The target is a LytTr DNA-binding domain-containing protein from Dyadobacter.

Target sequence: MHPKTSSFARMIDISKKIPLRNKGKLEYLPIENVEHIEAARNYSIIHALNGTNWVSSKTLQAFDDLLNPSSQFLRLHRSYLVNLSLIVDCFYENDSFVVLLRNQKKIRVARRHIKRVRSTVMNVNCT

Starting minibinder sequence: GEIKFDDEAAADLIPRFRRQIAARKAGEPEDEDEEEDMRDILKILRKMAKDNEVAREVLAEAS

In silico complex, binder last:
Amino acid sequence: MHPKTSSFARMIDISKKIPLRNKGKLEYLPIENVEHIEAARNYSIIHALNGTNWVSSKTLQAFDDLLNPSSQFLRLHRSYLVNLSLIVDCFYENDSFVVLLRNQKKIRVARRHIKRVRSTVMNVNCT
Amino acid sequence: GEIKFDDEAAADLIPRFRRQIAARKAGEPEDEDEEEDMRDILKILRKMAKDNEVAREVLAEAS
């Protein structure tokens, strides 16, 4: 089965850029410039490293599916998908497991994901 | 930080907000989920209003 890949999905897969249109103008956000993506109801908020936040009609699950093959993003929570290259540490804080980003931001990890997230972060830190 | 809306998201959000405002003005009962949706949509629209005339118009209708 070979379902057709949308132009949105191809731009992410091939060019590693998220195509975003604002007031009719197409912009491309390189995925390496994404800090994290957060679920907001039926929308996603893309937090870019330059401080710009994009509201997208794609769900967080859709971004997870599209970004997963690159192994550059890590799903931490039903609400959070994070740029793996920005994670510098992870630890328990007040009974919550969190990852610490290079910019000092902390993002909570869902309990069911702790083992996988901890393993992934430890592998990055061992190199 | 700056907030931008992908056009598809804006096109979906604004009519949903207008429908919820109209229901409220008509005196229809709202449940807790609808109240939460209204609050979250208002947060988003307030951030949009600098860059989107339709969002400004919708916020004016809500006030």

All structures and effects described here are predictions, and none comes from measurement.

## Variant 1: K4R+E8W

K4R+E8W is predicted to diminish binding sharply relative to the starting design, our first running best. In that design, K4 on the binder's strand forms a salt bridge with target E27, lies against target T52 and W54, and pairs its backbone with target N53 and V55. E8, in the binder's first helix, hydrogen-bonds to target S57. The variant cannot be placed reliably on the target, so its contacts are unknown.

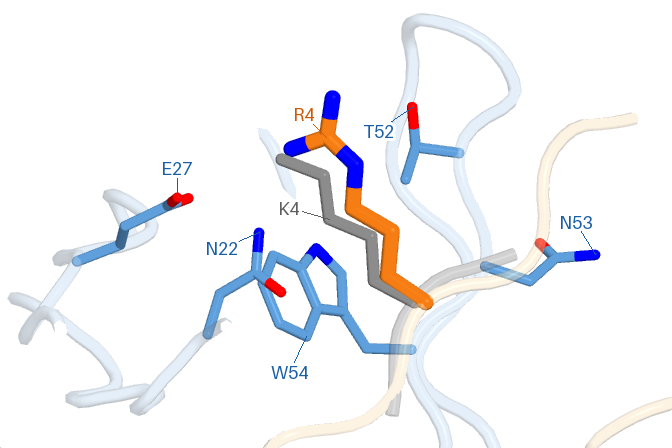
K4R near target E27, T52 and W54, with the old side chain gray, the new one orange and target residues blue. Dashes in these pictures mark polar contacts in a single prediction; only those that persist from model to model count as bonds in the text.

## Variant 2: K4R+E8Y

For K4R+E8Y, the predicted effect is strongly negative, again with no dependable binding geometry. Both variants so far combine arginine at position 4 with an aromatic ring at position 8. The larger cation, the bulk beside target S57, or both could be responsible.

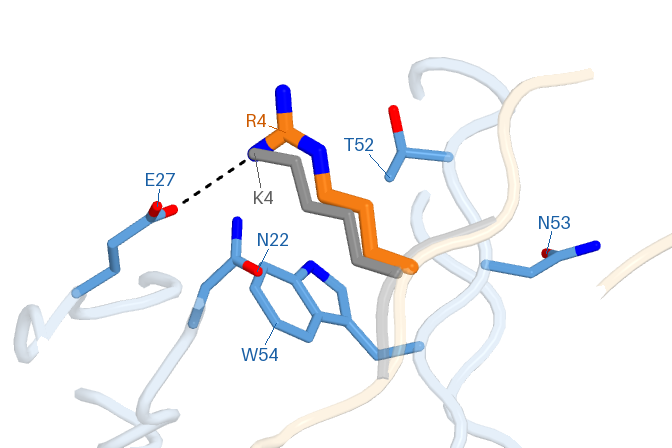
K4R beside target N22, E27, T52, N53 and W54.

## Variant 3: F5Y

F5Y makes the design less likely to bind, by the model. Binder F5, on the strand, rests against target V55, and its backbone hydrogen-bonds to target N22. Tyrosine adds only a hydroxyl, yet the binder's placement becomes uncertain. A polar tip on this ring may be hard to accommodate.

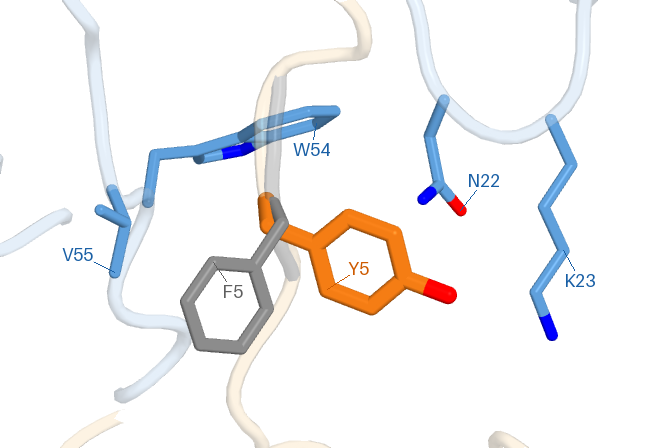
F5Y with target N22, K23, W54 and V55.

## Variant 4: D7Q+D40Y

D7Q+D40Y is predicted to diminish binding. Binder D7 begins the first helix, nestling against target R21, N22 and K23 and hydrogen-bonding to the backbone of target K23 and G24. Glutamine keeps only the R21 and G24 contacts, and the bond from binder F5 to target N22 disappears. In the second helix, D40Y trades a salt bridge with target R41 for contact with target A40. Each substitution removes an acid near a basic target residue, so either could be costly.

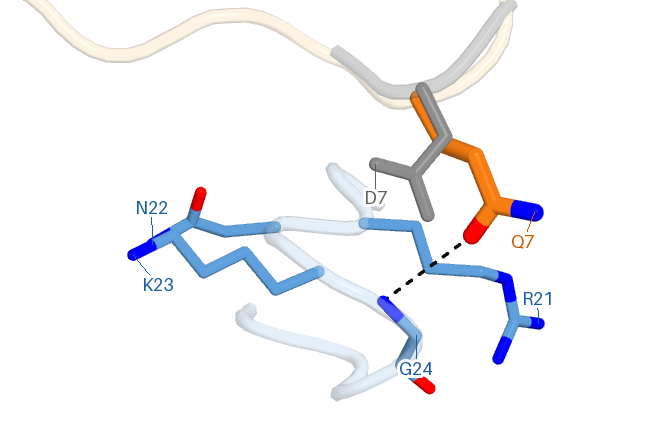
D7Q beside target R21, N22, K23 and G24.

## Variant 5: E2L+D7Y

With E2L+D7Y, the design is much less likely to bind, by the model, and no trustworthy complex emerges. Binder E2 pairs with target N53 through its backbone, which leucine could also do. Suspicion therefore falls on the bulky tyrosine beside the target's K23–G24 loop, although the pair does not isolate it.

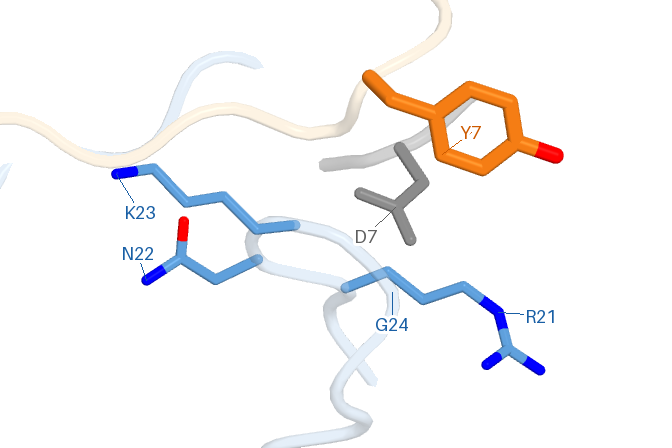
D7Y and the target segment from R21 to G24.

## Variant 6: E2D+E36V

E2D+E36V leaves predicted binding essentially unchanged and is not carried forward. Binder D2 preserves the backbone bond to target N53, while V36, in the second helix, gives up a salt bridge with target R41. Binder D6 also shifts from target L20 and R21 toward S56 and S57. The bridge from position 36 appears dispensable in this setting.

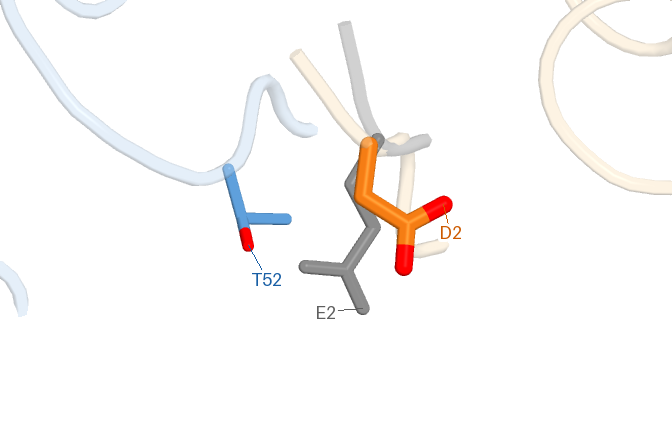
E2D near target T52.

## Variant 7: D6W+D12V

The predicted effect of D6W+D12V is strongly negative. Binder D6, in the loop between strand and helix, touches target L20 and hydrogen-bonds to the backbone of target R21 and V55. Binder D12, in the first helix, hydrogen-bonds to target Y43. The variant has no reliable placement, but tryptophan may crowd the junction, and valine's side chain cannot hydrogen-bond.

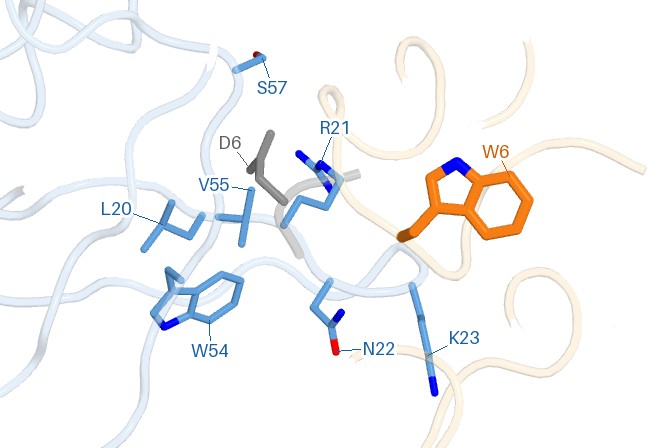
D6W, with the variant laid onto the earlier design's pose, among target residues including L20, R21 and V55.

## Variant 8: I3M+L13I

I3M+L13I is predicted to boost binding and becomes the running best. On the binder's strand, I3 only grazes target N53 and V55, whereas the longer, flexible methionine settles against both. Position 13, in the first helix, contacts target Y43 before and after, and binder E8 gains a salt bridge with target K58. Closer packing by methionine is a plausible explanation, but credit belongs to the pair.

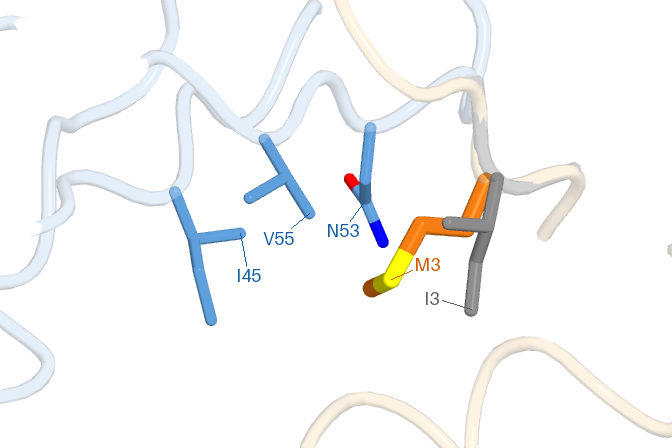
I3M with target I45, N53 and V55.

## Variant 9: D7E

D7E alone makes the design far less likely to bind, by the model. Glutamate stays in contact with target R21 but loses target N22, K23 and G24. Binder K4 and F5 also let go of target N22, and the bridge from binder E8 to target K58 breaks. Since the charge is unchanged, the extra methylene probably disturbs a close fit.

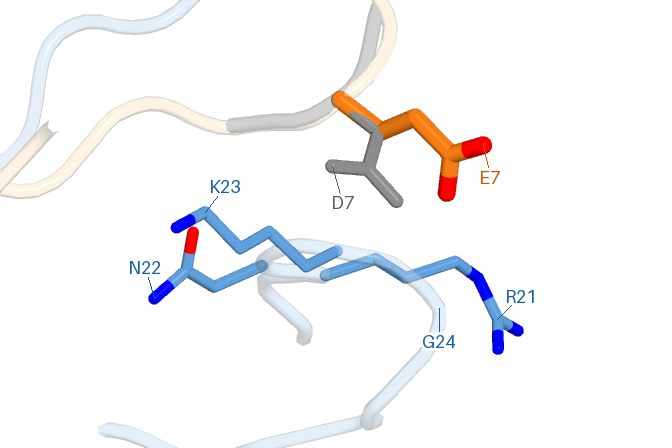
D7E next to target R21, N22, K23 and G24.

## Variant 10: E36L+D51V

For E36L+D51V, both in the second helix, the predicted effect is negative. Leucine forfeits the salt bridge with target R41, and binder E8 loses its bridge to target K58. Position 51 has no lasting target contact in either design. Because variant 6 tolerates losing the same R41 bridge, that loss alone is an unconvincing explanation.

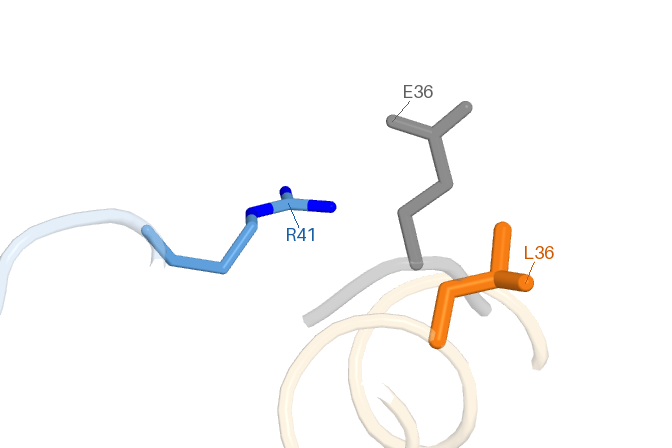
E36L beside target R41.

## Variant 11: F5V+E8D

F5V+E8D is about as likely to bind as the running best, by the model, and is not kept. Valine preserves the contacts of binder F5 with target N22 and V55, suggesting that a nonpolar residue can serve here without a ring. The shorter D8 loses its bonds to target S57 and K58, and binder D40 loses its bridge to target R41. New salt bridges, from binder D33 to target R41 and binder D51 to target K23, may compensate.

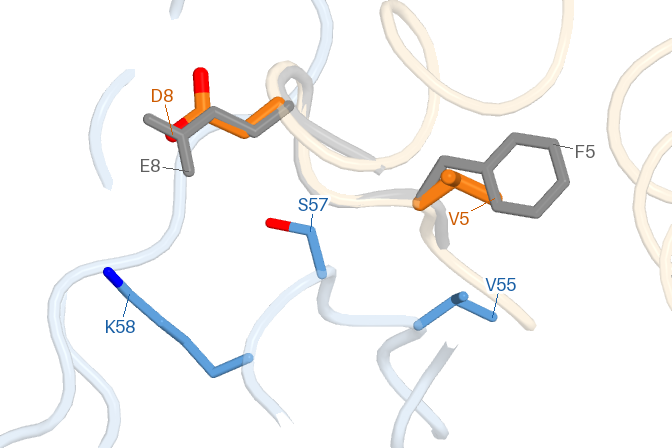
F5V+E8D with target V55, S57 and K58.

## Variant 12: E2N+I44L

E2N+I44L has a positive predicted effect, and both substitutions join the running best. Binder N2 retains the backbone pairing with target N53. In the second helix, position 44 moves from target A40 and V55 to Y43, whose ring offers leucine a nonpolar surface. Binder R16 now touches target N42, and the backbones of binder D33 and D51 hydrogen-bond to target R41 and K23, respectively. The helices may sit better, though neither substitution is tested alone.

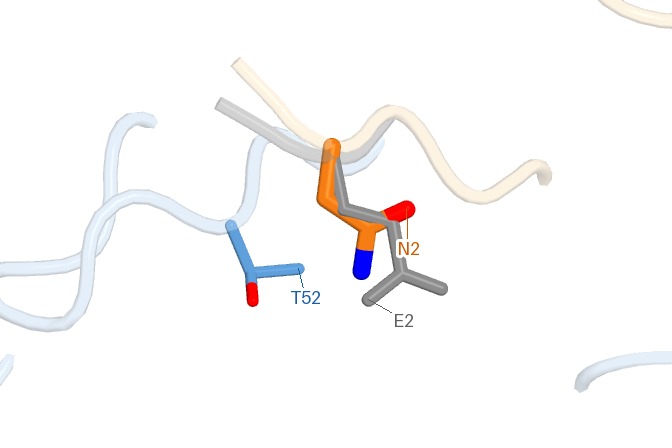
E2N near target T52.

## Variant 13: A9L

A9L is predicted to diminish binding greatly. In the first helix, the small binder A9 fits against target V55, S56 and S57. Leucine reaches target Y43 but leaves S56, while binder D12 loses its hold on target Y43 and binder D6 comes off target L20. The larger side chain seems to displace its neighbours from a snug interface.

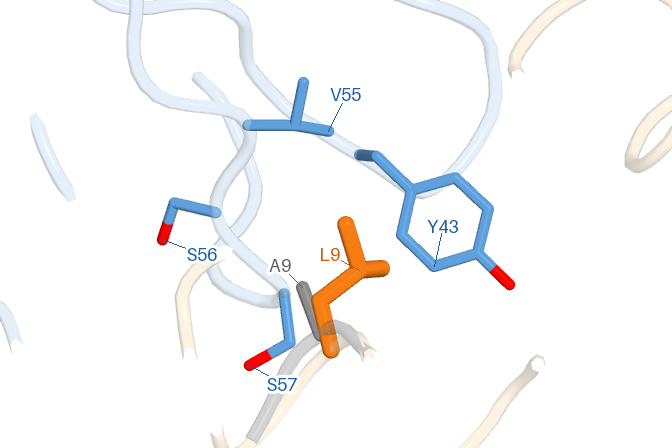
A9L among target Y43, V55, S56 and S57.

## Variant 14: F5H+D12Y

By the model, F5H+D12Y is much less likely to bind, and its position on the target is unresolved. Histidine brings a polar ring to the site beside target V55, recalling F5Y. Tyrosine replaces the compact acid that touches and hydrogen-bonds to target Y43. Either change could account for the decline.

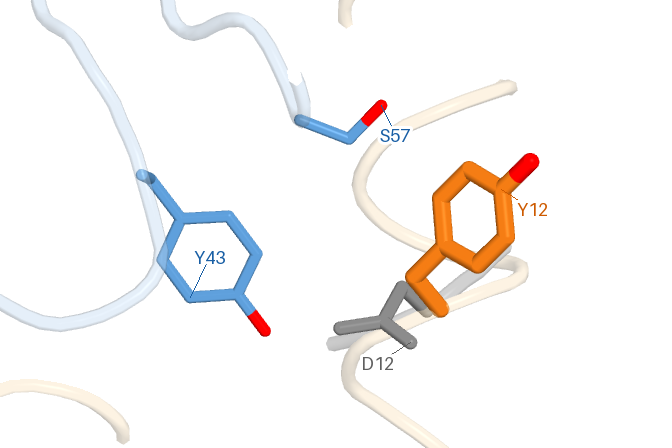
D12Y, with the variant laid onto the earlier design's pose, near target Y43 and S57.

## Variant 15: K4V+D7E

The predicted effect of K4V+D7E is negative. Valine maintains the strand pairing and touches target N22 and W54, but loses target E27 and T52. This time binder E7 keeps the bonds to target K23 and G24, so glutamate does not always break them. As in variants 4 and 9, however, binder positions 5 and 7 both lose target N22, which may be the shared cost of lengthening residue 7.

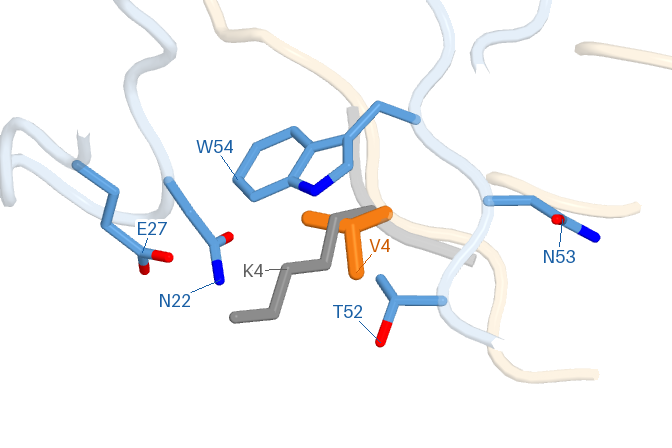
K4V with target N22, E27, T52, N53 and W54.

## Variant 16: D51T

D51T makes the design more likely to bind, by the model, and is kept. In the second helix, binder D51 has a salt bridge and a backbone hydrogen bond to target K23, whereas threonine makes no persistent target contact. Binder M48 comes to rest on target V55 as binder M3 and F5 leave it. These contacts do not clearly explain the gain.

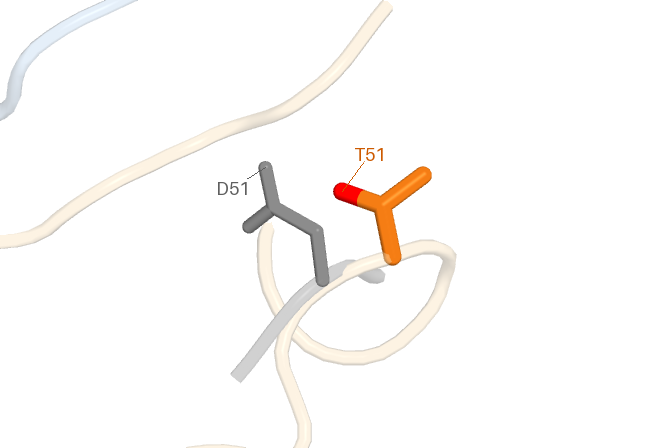
D51T, with the old binder laid onto the new pose and no target residue near enough to draw.

## The final design

The best design overall carries E2N+I3M+L13I+I44L+D51T. By the model, it is far more likely to bind than the starting design, and its interface is predicted with confidence.

Final sequence: GNMKFDDEAAADIIPRFRRQIAARKAGEPEDEDEEEDMRDILKLLRKMAKTNEVAREVLAEAS

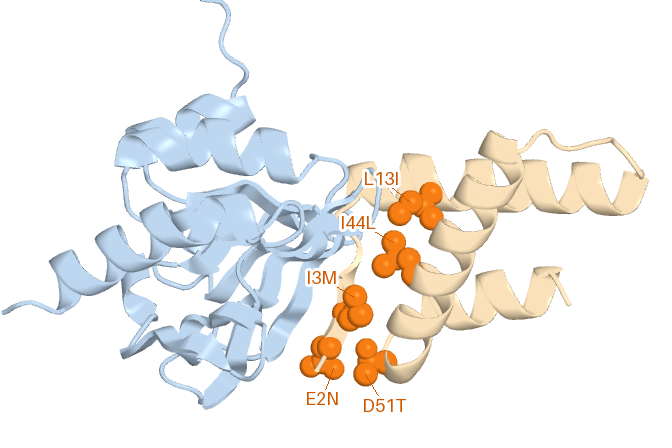
The whole final complex, with the target pale blue, the binder pale orange and side chains that differ from the start as orange spheres.

## What this target wants from a binder

The predictions favor a binder strand whose backbone pairs with target N53 and V55 through positions 2, 4 and 6. Position 2 accepts several polar side chains. The favored strand has methionine at 3, which ends up against target I45, lysine at 4 facing target E27, and a nonpolar residue at 5.

The clearest predicted preferences are for compact side chains: aspartate at 7 against target R21 to G24, and alanine at 9 against target V55 to S57. Binder D6, E8 and D12 also look worth keeping, though they are changed only in pairs and E8D is tolerated alongside F5V. Binder D12, I13 and R16 gather around target Y43. In the second helix, nonpolar L44 and M48 cover target V55, and acids at 36 and 40 meet target R41, though neither bridge seems essential. Threonine is favored over aspartate at 51.

The predictions argue against lengthening residues 7 or 9 and against a polar ring at 5. Less certainly, because the evidence comes from paired substitutions, they also disfavor replacing binder K4 or placing aromatic side chains at 6, 8 or 12.